Mutating a nanobody against a DUF6922 protein

The starting design is a 121-residue nanobody that sits against a mostly helical surface of its target, a DUF6922 domain-containing protein from Ignavibacteria. All structures and binding outcomes here are predictions from modeled complexes, not measurements.

Target sequence: MNKLSEKQKKYFWDCNFDELNFEDHKKFILIRLLTFADFEGIKFILKNYSAKEVNDYINSKGAMTLTHNNLCFWQKLTKYDELWEK

Starting nanobody: QVQLQESGGGLVQAGGSLRLSCAASGTLDNVLADGWYRQAPGKEREFVAAITLFGTIRYADSVKGRFTISRDNAKNTVYLQMNSLKPEDTAVYYCAVLTYRSGENSLYDYWGQGTQVTVSS

Co-folded model of the target and the binder:
Amino acid sequence: MNKLSEKQKKYFWDCNFDELNFEDHKKFILIRLLTFADFEGIKFILKNYSAKEVNDYINSKGAMTLTHNNLCFWQKLTKYDELWEK
Amino acid sequence: QVQLQESGGGLVQAGGSLRLSCAASGTLDNVLADGWYRQAPGKEREFVAAITLFGTIRYADSVKGRFTISRDNAKNTVYLQMNSLKPEDTAVYYCAVLTYRSGENSLYDYWGQGTQVTVSS
Repeated sequence: MNKLSEKQKKYFWDCNFDELNFEDHKKFILIRLLTFADFEGIKFILKNYSAKEVNDYINSKGAMTLTHNNLCFWQKLTKYDELWEK
Repeated sequence: QVQLQESGGGLVQAGGSLRLSCAASGTLDNVLADGWYRQAPGKEREFVAAITLFGTIRYADSVKGRFTISRDNAKNTVYLQMNSLKPEDTAVYYCAVLTYRSGENSLYDYWGQGTQVTVSS
């Protein structure tokens, strides 16, 4: 079963959302959701990704692709180990 | 606006039990976790226990098996049941709620005033 729901559809305007598969597109989905940083996206990331996966992205390309405020937000959130399901 | 109030602290002998409560006044939006922290004199505040937005419960290693965190959503209250208390558990205990502020894209912590727990040997 695809872990994506209608709550995330608005972030994927440029592809067929019904065919988007979490397992096959995991990194693409992460990058899109990190960029938008709303509460539904935050919950999805906390449930389905590890802090390490997010840190790996933000330490490699995040400074070039995220706004300063958004980058600071994710850097802080990854330090709350208790929040991450993975 | 939103205030957190702890209660249930006090003096207890080693091996005893206490139950702390944390009641929230007002409405909390976008809650990421409810938790308990403690601070002994001259030491840094340390994590004790939390319930995440997914209902997952976390404990510090020093309290596992002795402390139990729970939440009563109808009463908007979080509890910490502390059993088998030791002198090293002596501290001011704080409840805290971590929230997401969507308009500012930021995290915000609400903190209670603290309640003293003293465990005598």

Numbering runs sequentially along each chain, without an antibody scheme. The nanobody's CDR1 loop rests on target F39, CDR2 reaches from target K43 to E85, and CDR3 covers a largely hydrophobic patch including target I42, F73, L77 and Y80. Each variant is built on and compared with the baseline, the best design so far.

Problem. Is F to I at position 54, in CDR2, an upgrade?

Solution. No, a large predicted downgrade. Binder F54 lies against target L46, K43, K47 and E85, whose hydrocarbon portions can cushion a flat ring. The variant has no reliable pose, perhaps because the shorter, branched isoleucine cannot cover that surface.

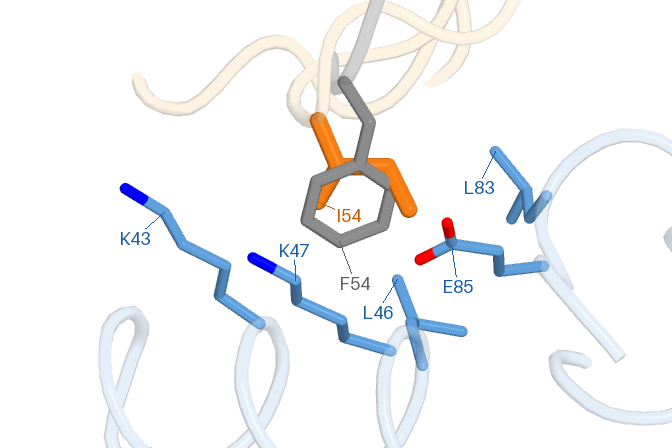
F to I at position 54 near target K43, L46, K47 and E85, with the old side chain gray, the new one orange and target residues blue. Dashes in these pictures mark polar contacts in a single prediction; the discussion ignores those that don't recur across predictions.

Problem. Is the effect on affinity of F to T at position 54 with R to W at position 58, both in CDR2, positive, negative, or null?

Solution. Roughly null, as predicted, but the nanobody docks differently. Binder T54 leaves the phenylalanine's site, hydrogen bonds to the backbone of target N69 and F73, and touches C72 and F73. Binder R58 hydrogen bonded to the backbone of target E82 and W84, whereas W58 lies against target F36 and A37. The new contacts apparently offset those lost, and the baseline stays.

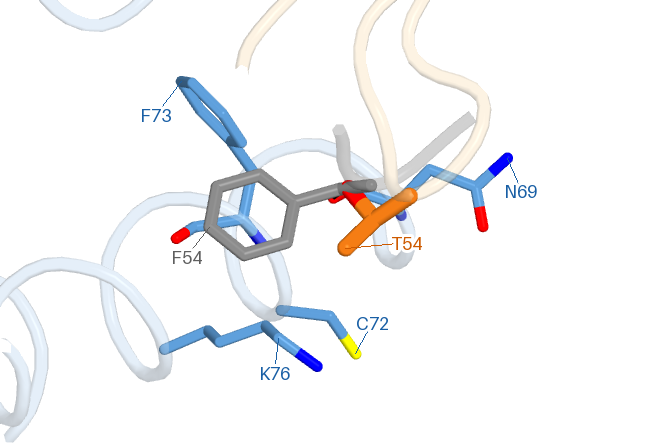
F to T at position 54 near target N69, C72 and F73, with the old binder laid onto the new pose.

Problem. True or false: with L to E at position 32, in CDR1, the nanobody no longer binds as well as the baseline.

Solution. True, it is predicted to bind far less well. Binder L32 nestles against target F39 and L83, and with glutamate no dependable pose emerges. Burying a charge between these nonpolar side chains is probably costly.

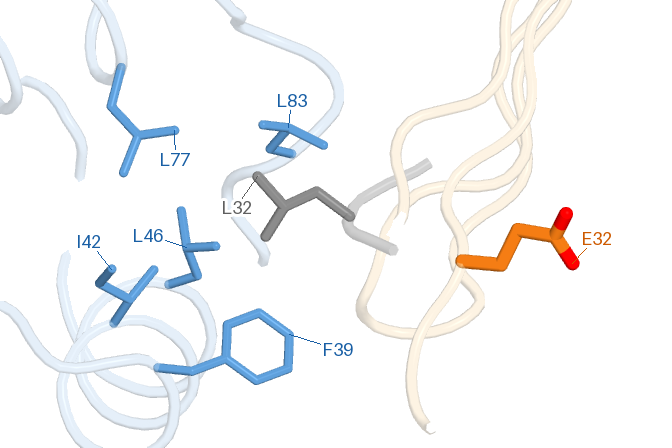
L to E at position 32 near target F39 and L83, with the variant laid onto the earlier pose.

Problem. Do V to G at position 31, in CDR1, and F to Y at position 54 make a better or a worse binder?

Solution. A much worse predicted binder, with an uncertain pose. Binder V31 only grazes target F39, but glycine could loosen the loop. Tyrosine adds a hydroxyl that may fit poorly by target L46 and K47. Either mutation could be responsible.

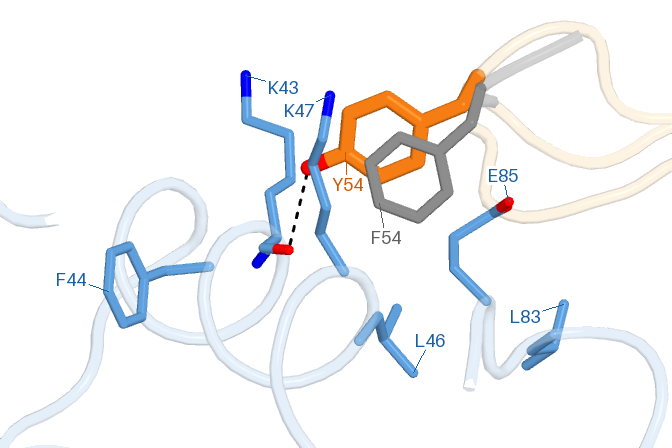
F to Y at position 54 beside target K43, L46, K47 and E85.

Problem. Is L to G at position 98, in CDR3, an upgrade?

Solution. No, a predicted downgrade. Binder L98 presses against target Y80 and L83, while glycine keeps no consistent contact. Removing the side chain probably leaves a gap in the hydrophobic packing.

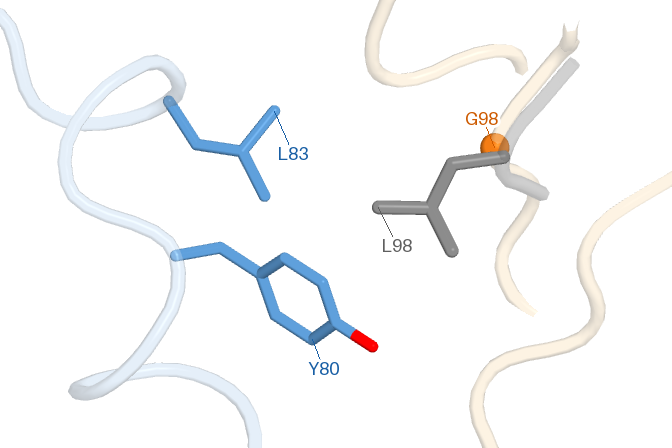
L to G at position 98 beside target Y80 and L83.

Problem. Is the effect of Y to E at position 100, in CDR3, positive, negative, or null?

Solution. Strongly negative for predicted affinity. Binder Y100 fits among target F39, I42 and F73, and the glutamate variant cannot be placed with confidence. A carboxylate likely gives up its water here and gains little from such oily neighbors.

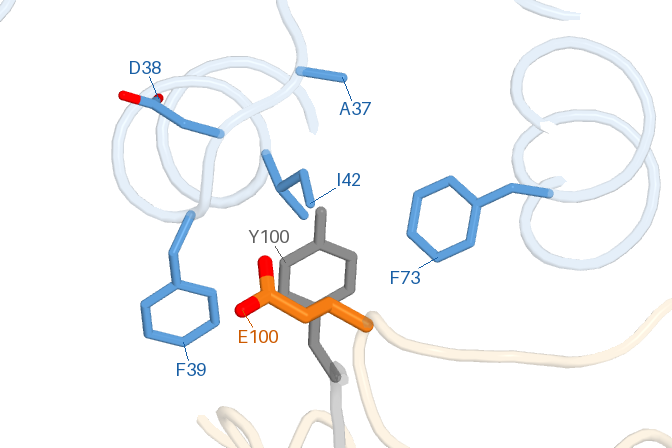
Y to E at position 100 among target F39, I42 and F73.

Problem. True or false: with L to Y at position 107, in CDR3, the nanobody binds less well than the baseline.

Solution. True, predicted binding weakens. Tyrosine meets the same target residues as leucine, F73, K76, L77 and Y80, but binder L32 loses touch with target L83. The bulky, rigid ring may nudge the rest of the interface out of position.

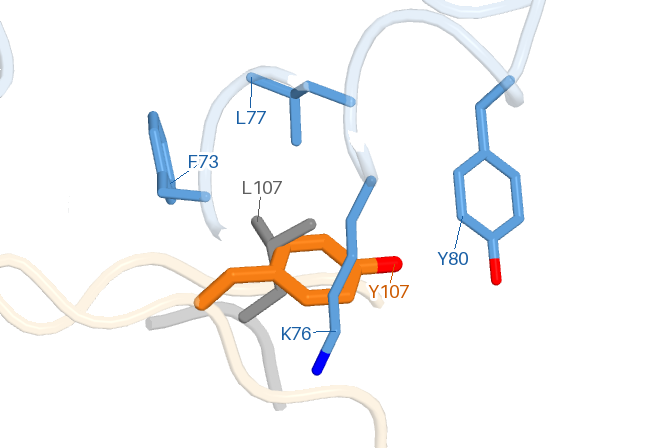
L to Y at position 107 among target F73, K76, L77 and Y80.

Problem. Does R to S at position 58 make a better or a worse binder?

Solution. A worse one, by prediction. The long arginine rests on target E82 and donates hydrogen bonds to the backbone of E82 and W84. With serine the pose changes, and the side chain merely brushes target A37. Arginine therefore seems to help hold the original orientation.

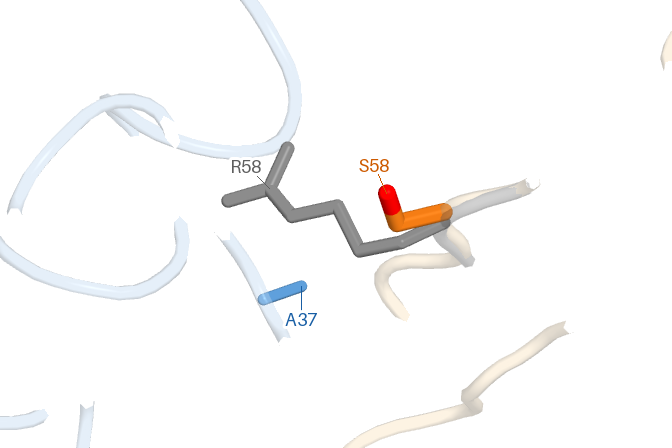
R to S at position 58 near target A37, with the old binder laid onto the new pose.

Problem. Is F to K at position 54 an upgrade?

Solution. No, a steep downgrade in predicted binding, with no trustworthy pose. Lysine gives up the ring's packing against target L46 and would bring a positive charge near target K43 and K47. Nearby target E85 apparently cannot compensate.

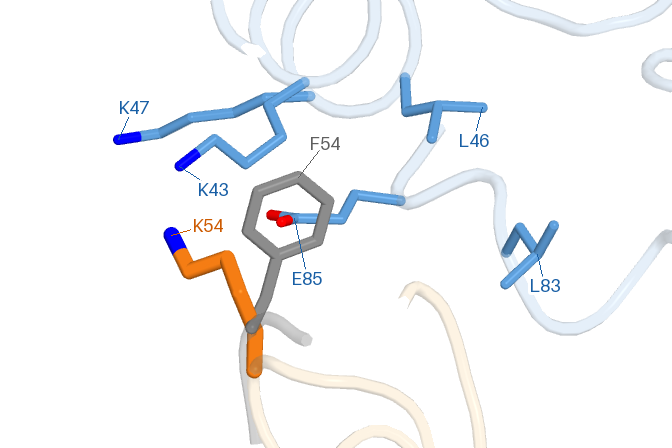
F to K at position 54 near target K43, L46, K47 and E85.

Problem. Is the effect of F to D at position 54 positive, negative, or null?

Solution. Strongly negative for computed affinity, and the pose is unresolved. Aspartate might in principle pair with target K43 or K47, but it offers little surface to target L46. Since both charges fare badly, the site seems to favor packing over charge pairing.

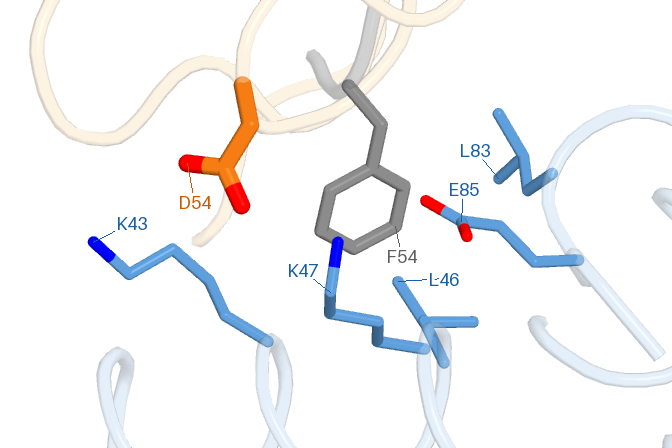
F to D at position 54 near target K43, L46, K47 and E85.

Problem. True or false: with N to T at position 30, in CDR1, and L to G at position 98, the nanobody falls short of the baseline.

Solution. True, predicted binding is far weaker, with no settled pose. Binder N30 touches target F39 in the baseline, and glycine again removes the side chain serving target Y80 and L83. The drop exceeds that for glycine alone, suggesting threonine adds harm, though it is not tested singly.

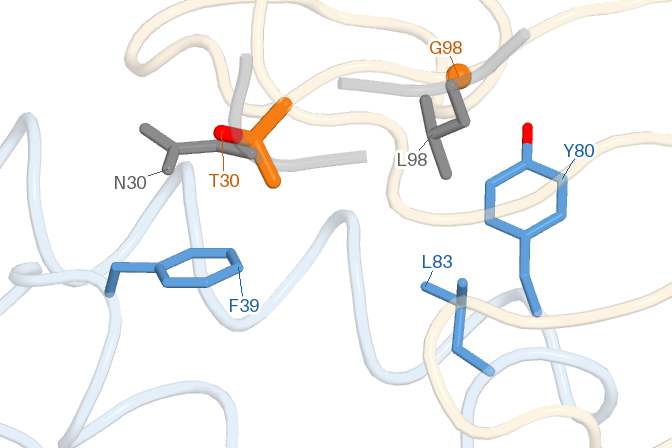
N to T at position 30 and L to G at position 98, with target F39, Y80 and L83.

Problem. Does L to M at position 107 make a better or a worse binder?

Solution. A better predicted binder, and it becomes the baseline. Methionine keeps leucine's contacts with target F73, K76, L77 and Y80, and its backbone now hydrogen bonds to K76. Binder D109 also gains a salt bridge with target K76, and binder Y37 meets target E82. Unlike tyrosine, the slim, flexible side chain may let its neighbors settle closer.

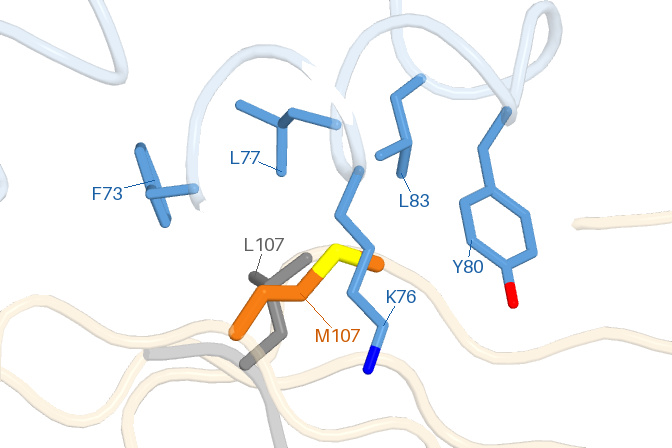
L to M at position 107 among target F73, K76, L77 and Y80.

Problem. Is Y to F at position 100 an upgrade?

Solution. No, a predicted downgrade. Both rings sit against target F39, I42 and F73. The hydroxyl appears to matter, but the contacts do not show why.

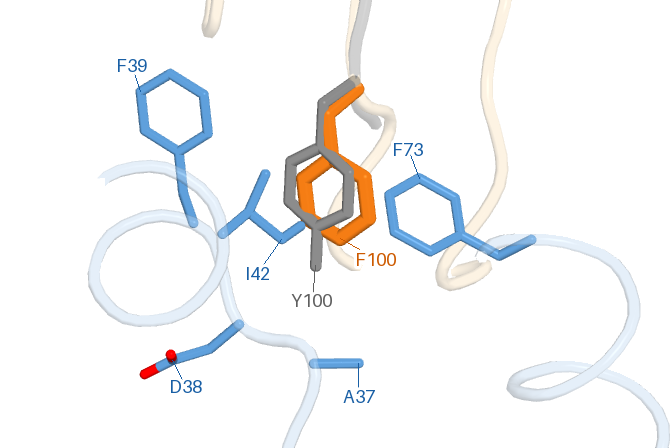
Y to F at position 100 among target F39, I42 and F73.

Problem. Is the effect of L to I at position 98 positive, negative, or null?

Solution. Negative for predicted affinity. Isoleucine still reaches target Y80 and L83, but binder A50 loses its contact with target E82. Branching nearer the backbone may alter the fit, even with size and hydrophobicity preserved.

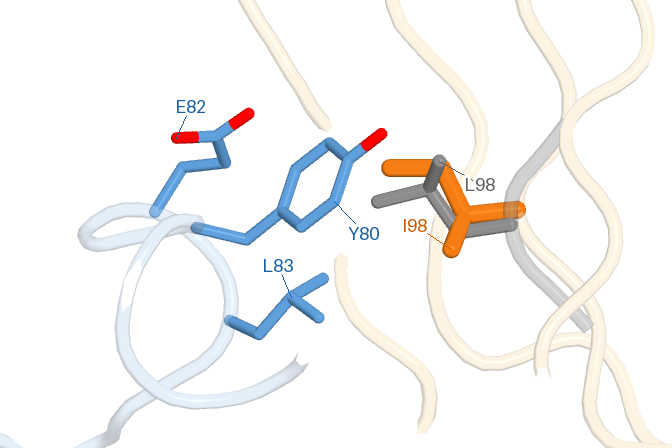
L to I at position 98 near target Y80, E82 and L83.

Problem. True or false: with F to D at position 54 and L to A at position 98, the nanobody no longer matches the baseline.

Solution. True, it is expected to bind far less well, and no convincing pose appears. The pair removes the ring beside target L46 and shortens the side chain facing target Y80 and L83. Aspartate alone was very damaging on the earlier baseline, so alanine's share is unknown.

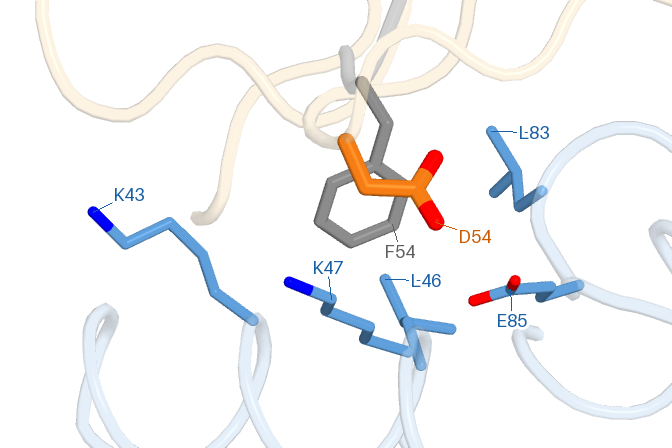
F to D at position 54 beside target K43, L46, K47 and E85.

Problem. Do N to Y at position 30 and T to N at position 52, in CDR2, make a better or a worse binder?

Solution. A better one, as modeled, and both mutations enter the baseline. Binder Y30 keeps the contact with target F39, now offering an aromatic ring. Where T52 only skimmed target E82 and E85, N52 hydrogen bonds to E85 and the backbone of E82, although binder Y37 and R58 lose their packing against target E82. Either mutation, or both, could supply the gain.

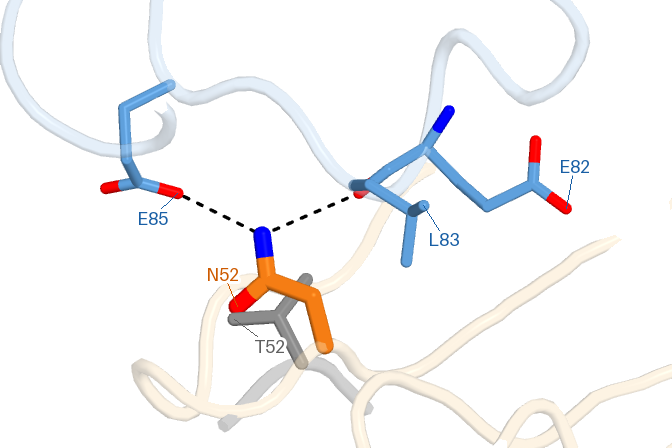
T to N at position 52 near target E82, L83 and E85.

Problem. Is L to F at position 53, in CDR2, an upgrade?

Solution. No, a large predicted downgrade. In this baseline, binder L53 touches target F39 and K43, while phenylalanine retains only K43. The larger ring may not fit the space beside F39.

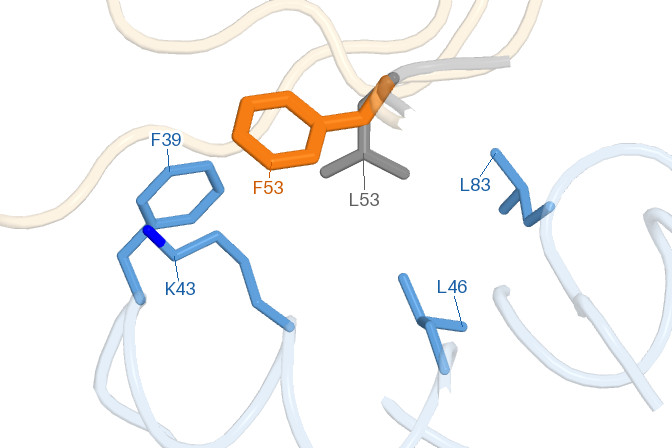
L to F at position 53 near target F39 and K43.

The best design overall carries L to M at position 107, N to Y at position 30 and T to N at position 52. It has a confidently modeled interface and is predicted to bind far better than the start.

Final nanobody: QVQLQESGGGLVQAGGSLRLSCAASGTLDYVLADGWYRQAPGKEREFVAAINLFGTIRYADSVKGRFTISRDNAKNTVYLQMNSLKPEDTAVYYCAVLTYRSGENSMYDYWGQGTQVTVSS

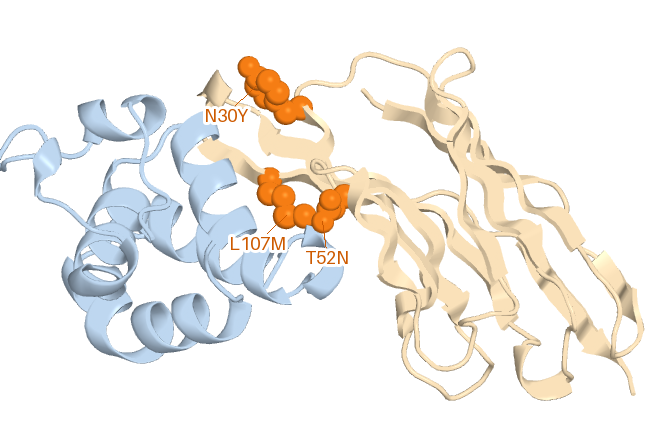
The final complex, with the target pale blue, the binder pale orange and side chains that differ from the start as orange spheres.

Against this target, the predictions favor closely fitted nonpolar side chains. In this pose, that means binder F54 against target K43, L46 and K47, binder L32 and L53 beside target F39, and binder L98 on target Y80 and L83. Tyrosine is preferred at binder position 100, facing target F39, I42 and F73, and flexible methionine at 107, facing target F73, K76, L77 and Y80.

Polar contacts complete the modeled interface. Binder Y37, N52, T56 and R58 hydrogen bond to the target loop region from E82 to E85, and binder D109 pairs with target K76. N52 and Y30 are supported only as a pair.

The predictions argue against charges at binder positions 32, 54 and 100, aromatic rings at 53 and 107, glycine at 98 and serine at 58. Even conservative swaps, to isoleucine at 98 or phenylalanine at 100, lower predicted affinity, so a side chain's exact form seems to count as well as its chemical class.